The starting design was an antibody Fv, a heavy and a light variable domain, set against a DUF2147 domain-containing protein from Acinetobacter.

Target: MKFKRILMGIISSTIACGVFAAPEWKIISKSDNGFIFFLDTNSVTNVSEVGYRQNKQFWVKELVVDDLEQDGLGVGDYRLNLLWINCSDDTFGGKAIAEYKKQKNGTFKHESYDSRSGYEVRMDPIIPGSVGESFVSHVCP

Starting design: VH: EVQLVESGGGLVQPGGSLRLSCAASGFTLSGYAMSWVRQAPGKGLEWVSLIINEFFTSYADSVKGRFIISRDNSKNTLYLQMNSLRAEDTAVYYCARRGPGRAFDVWGQGTTVTVSS VL: DIQLTQSPSFLSASVGDRVTITCRASQGVGNRLAWYQQKPGKAPKLLIYGASNLQSGVPSRFSGSGSGTEFKLTISSLQPEDFATYYCQQVSIGQPPTFGQGTRLEIK

Predicted structure:
Amino acid sequence: MKFKRILMGIISSTIACGVFAAPEWKIISKSDNGFIFFLDTNSVTNVSEVGYRQNKQFWVKELVVDDLEQDGLGVGDYRLNLLWINCSDDTFGGKAIAEYKKQKNGTFKHESYDSRSGYEVRMDPIIPGSVGESFVSHVCP
Amino acid sequence: EVQLVESGGGLVQPGGSLRLSCAASGFTLSGYAMSWVRQAPGKGLEWVSLIINEFFTSYADSVKGRFIISRDNSKNTLYLQMNSLRAEDTAVYYCARRGPGRAFDVWGQGTTVTVSS
Amino acid sequence: DIQLTQSPSFLSASVGDRVTITCRASQGVGNRLAWYQQKPGKAPKLLIYGASNLQSGVPSRFSGSGSGTEFKLTISSLQPEDFATYYCQQVSIGQPPTFGQGTRLEIK
């Protein structure tokens, strides 16, 4: 519910999905630089933007679990990444990204949001050993 | 103490390549959006590129397809790979950290790139 | 792209003067505007973020105002160390974060 409201309030009409189920976060990767990556398994859908409907889109949470310094995103803060993937050629790209900081009262403050038009999404091949391999294995048939 | 130190500038011929580095200290680079900004001699500031994470990078139109921003989180270092260099790429290149209000709150001292035949 | 135009491009003033630099955006940017100071041979230094918020360590004689398409940087009592070039920057979502052309402030 909070995720759907944030999506509707932050993400423009480029995400034209129907009624969304609540997020169902599944751990798909752990980074050695202090991040855990989660896929919202309920968010996987075909891109609705004309010209790009061969792509799937999905949300990935990038949770900070270790922070050696005192500022920026710290432990418990996260990024939400809206990613596109082409399962036919194993390419993917970033469509939008949002950052959230955990507050003392347990709520999250939206810190920033960045997005691009579909024609600006660069679809790059999966790099072996990268988190991108987890996207293919969990999102593509 | 928070610090950014650029290196890798130099003299290069048109069509050549050069890789700039920006070493960060006193903060974890992967927790911030990072940018390259350049300044041609006697000219103003020009934004070049931004990286938020490995999934989200962006470029000024003047450098798209030629420049690649990247980072190595294990080395706490930002990079700018510059290919197919042109005379108009001659500038001091700064790395900068994006802070509150999406403003650039920490800057390095810059490294000079000269593209000349 | 959002174009920023600063006025004046050049300003001569005396120590103690009140000076105002204007930045105009080609389209609305909300409060997503920053101001920087740059001295010759040095990196830019952030003064103001979010149109009106003073960066830590910046003297209180600096202030920012405005929203949408028109913004001002004001120095209430000019000091010798304030002679520099000043840049505005817009930081709108989904846009390249472009800079104004700069305003050079010189001693009269």
């Amino acid at each position: 519910m909070k995720f759907k409201r944030i999506l509707m309030g932050i993400i423009s009409s480029t995400i034209a999905c129907g009624v969304f189920a609540a997020p169902e976060w599944k751990i798909i990767s752990k980074s050695d630089n202090g991040f855990i990556f989660f896929l919202d398994t309920n968010s996987v859908t075909n891109v609705s933007e004309v010209g790009y409907r061969q792509n799937k889109q999905f949300w990935v949470k990038e949770l900070v679990v270790d922070d050696l310094e005192q500022d920026g995103l710290g432990v418990g803060d996260y990024r939400l990444n809206l990613l596109w993937i082409n399962c036919s050629d194993d390419t993917f790209g970033g469509k939008a990204i949002a950052e959230y900081k955990k507050q003392k009262n347990g709520t999250f403050k939206h810190e920033s949001y960045d997005s691009r038009s579909g024609y600006e999404v660069r679809m790059d091949p999966i790099i072996p050993g990268s988190v991108g391999e987890s996207f293919v294995s969990h999102v593509c048939p | 103490e928070v610090q950014l130190v650029e290196s890798g500038g130099g003299l290069v011929q048109p069509g050549g390549s050069l890789r700039l580095s920006c070493a960060a200290s006193g903060f974890t680079l992967s927790g911030y959006a990072m940018s390259w900004v350049r300044q041609a001699p006697g000219k103003g500031l020009e934004w070049v590129s931004l990286i938020i994470n490995e999934f989200f990078t962006s470029y000024a139109d003047s450098v798209k397809g030629r420049f690649i921003i990247s980072r190595d989180n294990s080395k706490n270092t930002l990079y700018l790979q510059m290919n197919s260099l042109r005379a108009e790429d001659t500038a001091v290149y700064y790395c900068a950290r994006r802070g509150p209000g999406r403003a650039f709150d920490v800057w390095g001292q810059g490294t000079t790139v000269t593209v000349s035949s | 792209d959002i174009q920023l135009t600063q006025s004046p491009s050049f300003l001569s003033a005396s120590v103690g003067d009140r000076v105002t630099i204007t930045c105009r955006a080609s389209q609305g940017v909300g409060n997503r505007l920053a101001w920087y100071q740059q001295k010759p041979g040095k990196a830019p230094k952030l003064l103001i973020y979010g149109a009106s918020n003073l960066q830590s360590g910046v003297p209180s004689r600096f202030s920012g105002s405005g929203s949408g398409t028109e913004f001002k940087l004001t120095i209430s009592s000019l000091q010798p160390e304030d002679f520099a070039t000043y840049y505005c920057q817009q930081v709108s979502i989904g846009q390249p974060p472009t800079f104004g052309q700069g305003t050079r402030l010189e001693i009269k």

Binder residues are labelled heavy or light and numbered sequentially along each chain; all others are the target's. Every structure and change in binding described here was computed, not measured.

CDR-H2 lay against the target's strands, with heavy Phe55 among Phe37, Leu83, Phe92, Val131 and Phe135, and heavy Phe56 against Ala96, Ile97 and Asp114 to Arg116. CDR-H1 met the loop around Asp71, while CDR-H3 and light Ile93 reached Tyr113 and Asp114.

## Heavy 28, 59 and 98

Asparagine in place of heavy Thr28, glutamine in place of heavy Tyr59 and valine in place of heavy Arg98 put the predicted binding below the starting design's. Packing on Glu69 and a salt bridge to Asp114 disappeared, and the binder shifted. Losing that bridge may have mattered, but no edit was tested alone. All three were dropped.

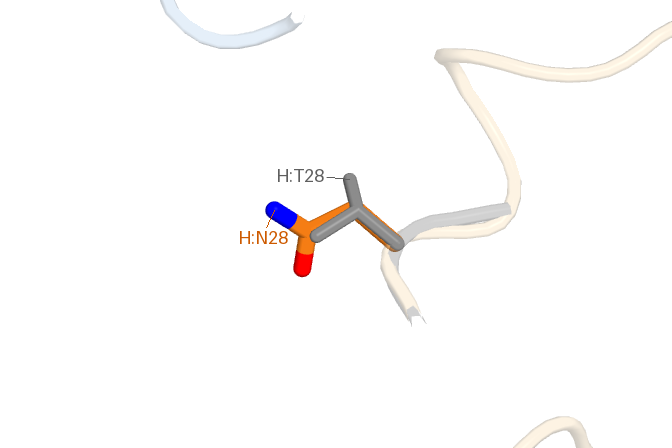
Asparagine at heavy 28 (orange) and the old threonine (gray) overlaid on the new pose, with no target residue (blue in other close-ups) near enough to draw. Here and below, any dashes link polar atoms that lie close in one sampled model; only those that persist from model to model count as bonds in the text.

## Heavy 56, light 93 and 95

With tyrosine in place of heavy Phe56, aspartate in place of light Ile93 and lysine in place of light Gln95, the prediction was tighter binding. The tyrosine kept most of the ring's packing and added hydrogen bonds to Asp114 and the Ser115 backbone. The aspartate bonded to the Tyr113 backbone, while light 95 still made no lasting contact. Credit could not yet be divided, and all three entered the working design.

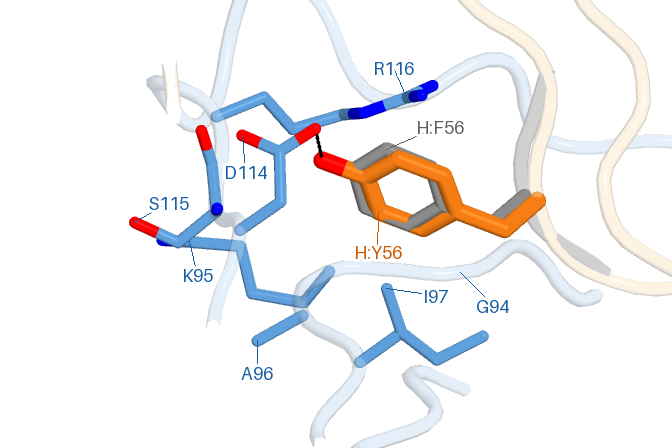
Tyrosine in place of heavy Phe56, beside Ala96, Ile97, Asp114 and Ser115.

## Heavy 58

In the model, tyrosine in place of heavy Ser58 left the binder far worse at binding. The serine had only grazed Arg116, and the variant could not be placed reliably. The ring may have lacked room, though no contacts were available to show it. Serine stayed.

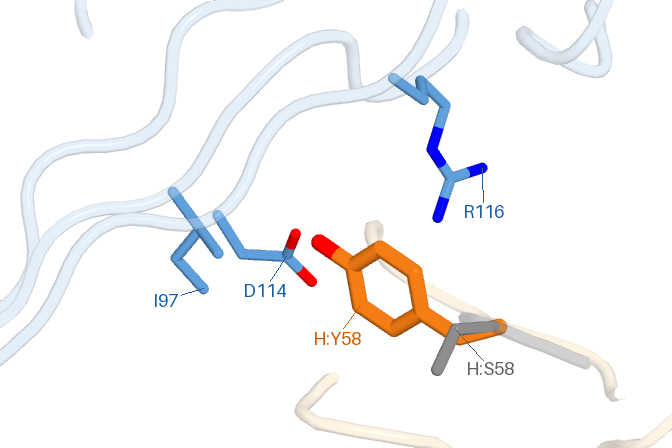
Tyrosine in place of heavy Ser58, laid onto the earlier pose near Ile97, Asp114 and Arg116.

## Heavy 31

Arginine in place of heavy Gly31 made a likely better binder than the working design. Where glycine had hardly reached the target, arginine formed a salt bridge with Asp71, packed on Phe35 and hydrogen-bonded to the Asn33 and Asp66 backbones. A long, positive side chain seemed to suit this acidic loop, and it was kept.

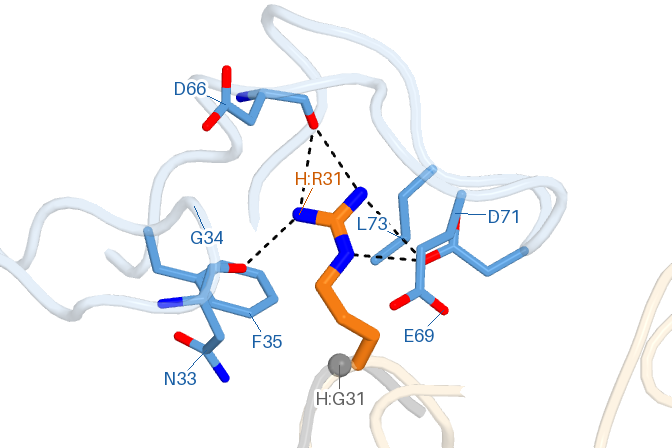
Arginine in place of heavy Gly31, with Asn33, Phe35, Asp66 and Asp71.

## Heavy 52

Arginine in place of heavy Ile52 ranked far below the working design in predicted binding. It still touched Ile97, and gained a salt bridge to Glu99 and a hydrogen bond to Ser112. However, packing on Arg79 went, as did heavy Arg31's bridge to Asp71. A long cation near Arg79 may have unsettled the wider interface. Isoleucine stayed.

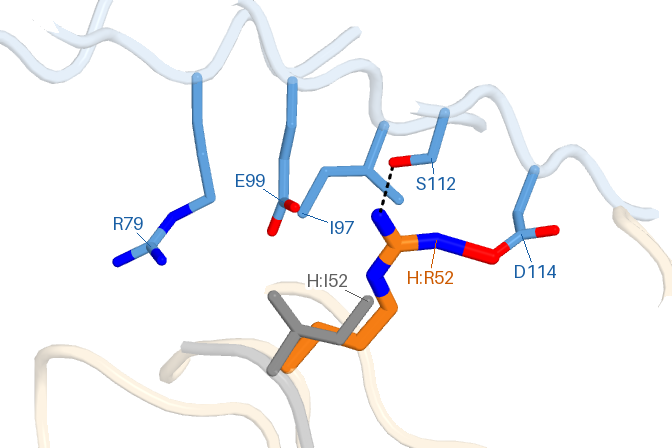
Arginine in place of heavy Ile52, among Arg79, Ile97, Glu99 and Ser112.

## Heavy 56

When tryptophan was put in place of heavy Tyr56, predicted binding held steady. Both tyrosine hydrogen bonds vanished, along with heavy Phe55's backbone bond to Gly94, but the larger ring also packed on Lys95 and Ser115. Extra surface plausibly offset the lost bonds. Tyrosine was retained.

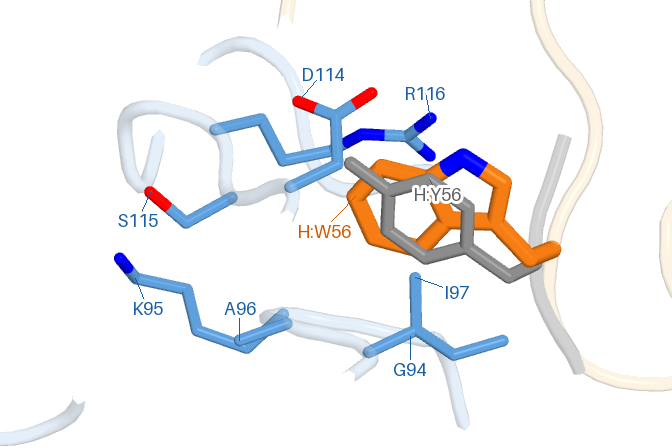
Tryptophan in place of heavy Tyr56, against Gly94 to Ile97 and Asp114 to Arg116.

## Heavy 102

Tyrosine in place of heavy Arg102 appeared, in the model, to improve binding. The arginine had by now been pairing with Glu99 and bonding to Ser112; the tyrosine instead packed on Glu111 and hydrogen-bonded to it. A ring with a polar tip may have fitted this strand better than a flexible charge, although contacts also changed in CDR-H1. The edit was carried forward.

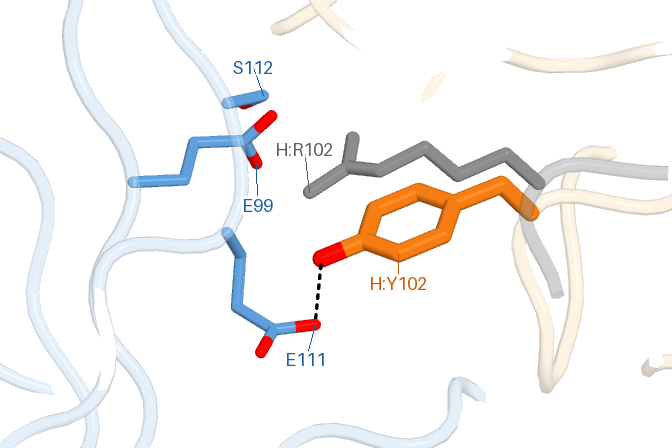
Tyrosine in place of heavy Arg102, near Glu99, Glu111 and Ser112.

## Heavy 53

Tryptophan in place of heavy Asn53 gave what was likely a far poorer binder. Asparagine had hydrogen-bonded to Glu62 and Asn81. Tryptophan packed on Phe35, Glu62, Leu73 and Arg79 but made neither bond, suggesting that bulk could not substitute for polar pairing here. It was discarded.

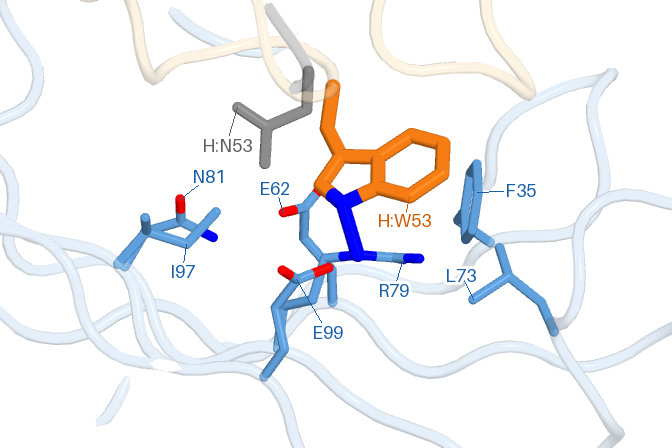
Tryptophan in place of heavy Asn53, among Phe35, Glu62, Leu73, Arg79 and Asn81.

## Heavy 52, 56 and 100

Valine in place of heavy Ile52, phenylalanine in place of heavy Tyr56 and aspartate in place of heavy Pro100 together fell below the working design in predicted binding. Valine preserved the packing on Arg79 and Ile97, phenylalanine lost the tyrosine's hydrogen bonds, and aspartate lost proline's faint touch on the acidic loop. The cost could not be assigned to one edit, and none was kept.

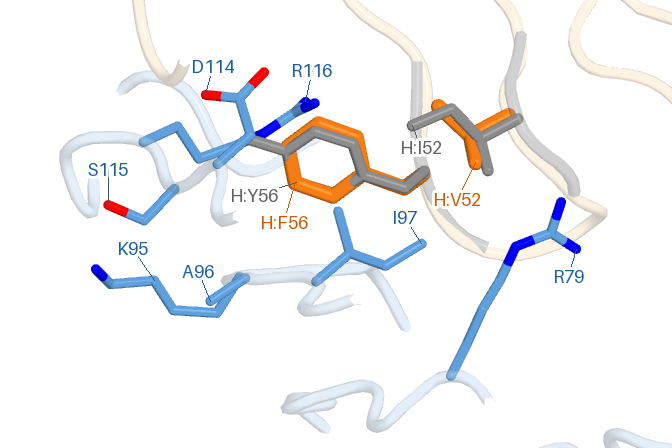
Phenylalanine at heavy 56 and valine at heavy 52, with Arg79, Ile97, Asp114 and Ser115.

## Heavy 100

With isoleucine in place of heavy Pro100, expected binding was about the same. Proline had brushed Gln70, Asp71 and Gly72, while isoleucine packed on Gly72, apparently too modest a contact to matter. Proline remained.

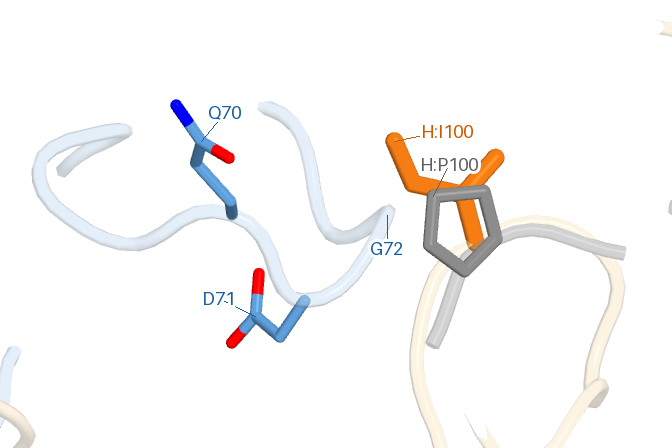
Isoleucine in place of heavy Pro100, beside Gln70, Asp71 and Gly72.

## Heavy 28 and 55, light 93

Isoleucine in place of heavy Thr28, alanine in place of heavy Phe55 and leucine in place of light Asp93 left modelled binding far weaker. Hydrogen bonds to Glu69 and the Tyr113 backbone were lost. Alanine kept the backbone bond to Gly94 but packed only on Phe92. Emptying that hydrophobic pocket was the likeliest cause, though it was not isolated. All three were rejected.

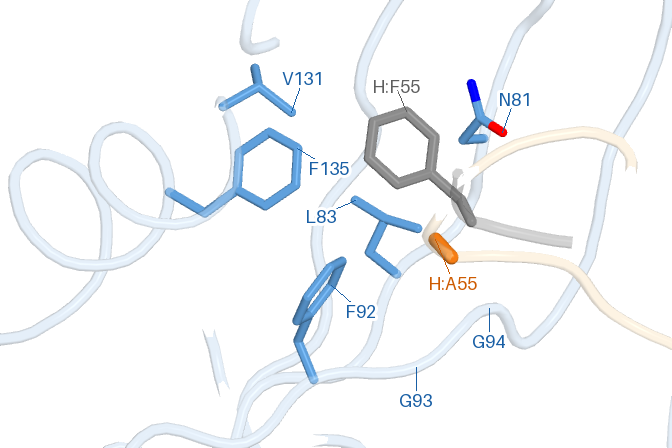
Alanine in place of heavy Phe55, facing Leu83, Phe92, Val131 and Phe135.

## Heavy 56 again

Phenylalanine in place of heavy Tyr56, this time alone, made a likely poorer binder. Packing was similar, but the bonds to Asp114 and Ser115 were gone. This suggested that the hydroxyl contributed, and that phenylalanine lacked tryptophan's compensating surface. Tyrosine stayed.

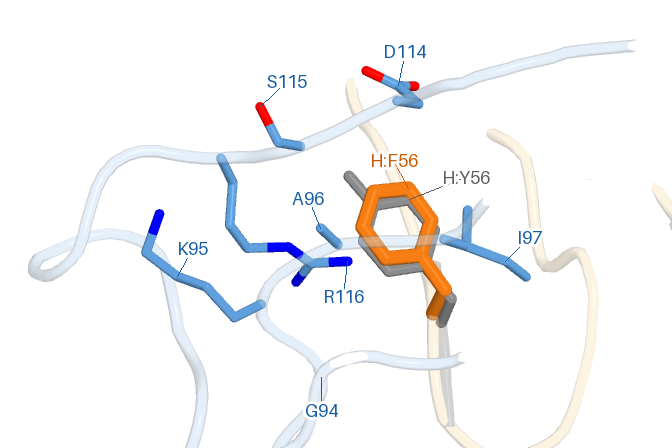
Phenylalanine in place of heavy Tyr56, beside Ile97, Asp114, Ser115 and Arg116.

## Light 93

Asparagine in place of light Asp93 came out level with the working design in predicted binding. Packing on Ser112 and the bond to the Tyr113 backbone gave way to glancing contacts, so neither these nor the charge seemed essential. Aspartate was retained.

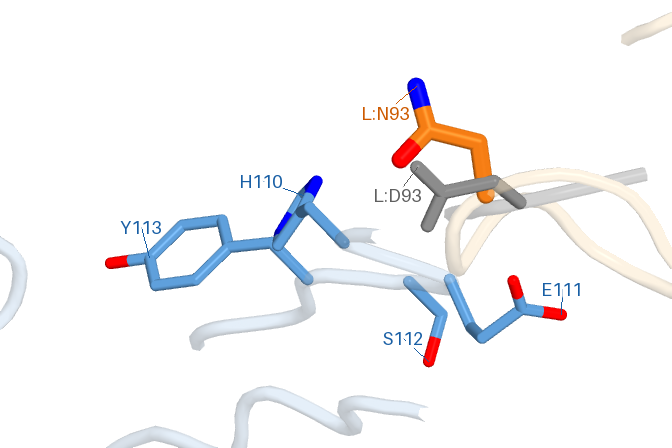
Asparagine in place of light Asp93, near His110 to Tyr113.

## Heavy 53 again

With aspartate in place of heavy Asn53, the prediction was far looser binding. The bonds to Glu62 and Asn81 disappeared, a negative charge sat near Glu62, and the binder shifted. Aspartate has asparagine's shape but cannot donate its hydrogen bonds, so lost pairing and repulsion probably both contributed. Asparagine stayed.

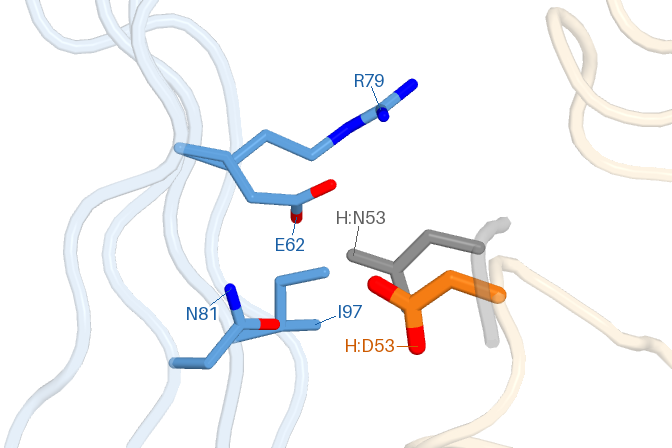
Aspartate in place of heavy Asn53, near Glu62, Arg79 and Asn81.

## The final design and its target

The best design carried heavy Arg31, Tyr56 and Tyr102 with light Asp93 and Lys95. It was predicted to bind far better than the start, with a confidently modelled interface.

Final design: VH: EVQLVESGGGLVQPGGSLRLSCAASGFTLSRYAMSWVRQAPGKGLEWVSLIINEFYTSYADSVKGRFIISRDNSKNTLYLQMNSLRAEDTAVYYCARRGPGYAFDVWGQGTTVTVSS VL: DIQLTQSPSFLSASVGDRVTITCRASQGVGNRLAWYQQKPGKAPKLLIYGASNLQSGVPSRFSGSGSGTEFKLTISSLQPEDFATYYCQQVSDGKPPTFGQGTRLEIK

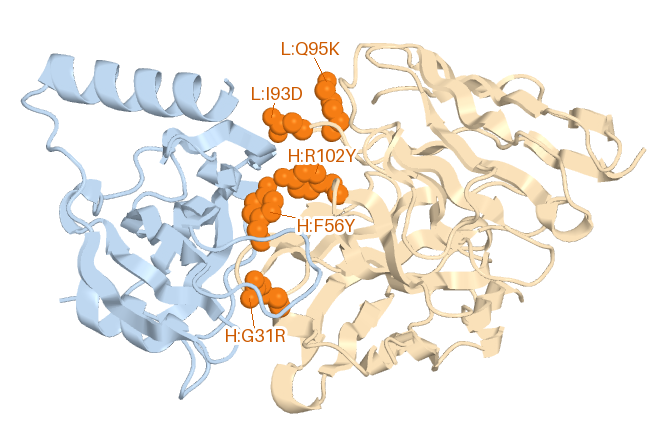
The final complex, target pale blue and binder pale orange, with side chains that differ from the start as orange spheres.

The predictions favored a CDR-H2 core with a neutral amide at heavy 53 for Glu62 and Asn81, a compact hydrophobe at heavy 52 and, on less direct evidence, an aromatic at heavy 55 filling the pocket around Phe92. Heavy 56 did best with tyrosine or tryptophan. Around that core, they favored arginine at heavy 31 for the acidic loop and tyrosine at heavy 102 against Glu111. Heavy 100 and light 93 each tolerated a substitution.

They argued against arginine at heavy 52, bulk or negative charge at heavy 53, and a large ring at heavy 58. New contacts did not reliably help when they displaced well-matched ones.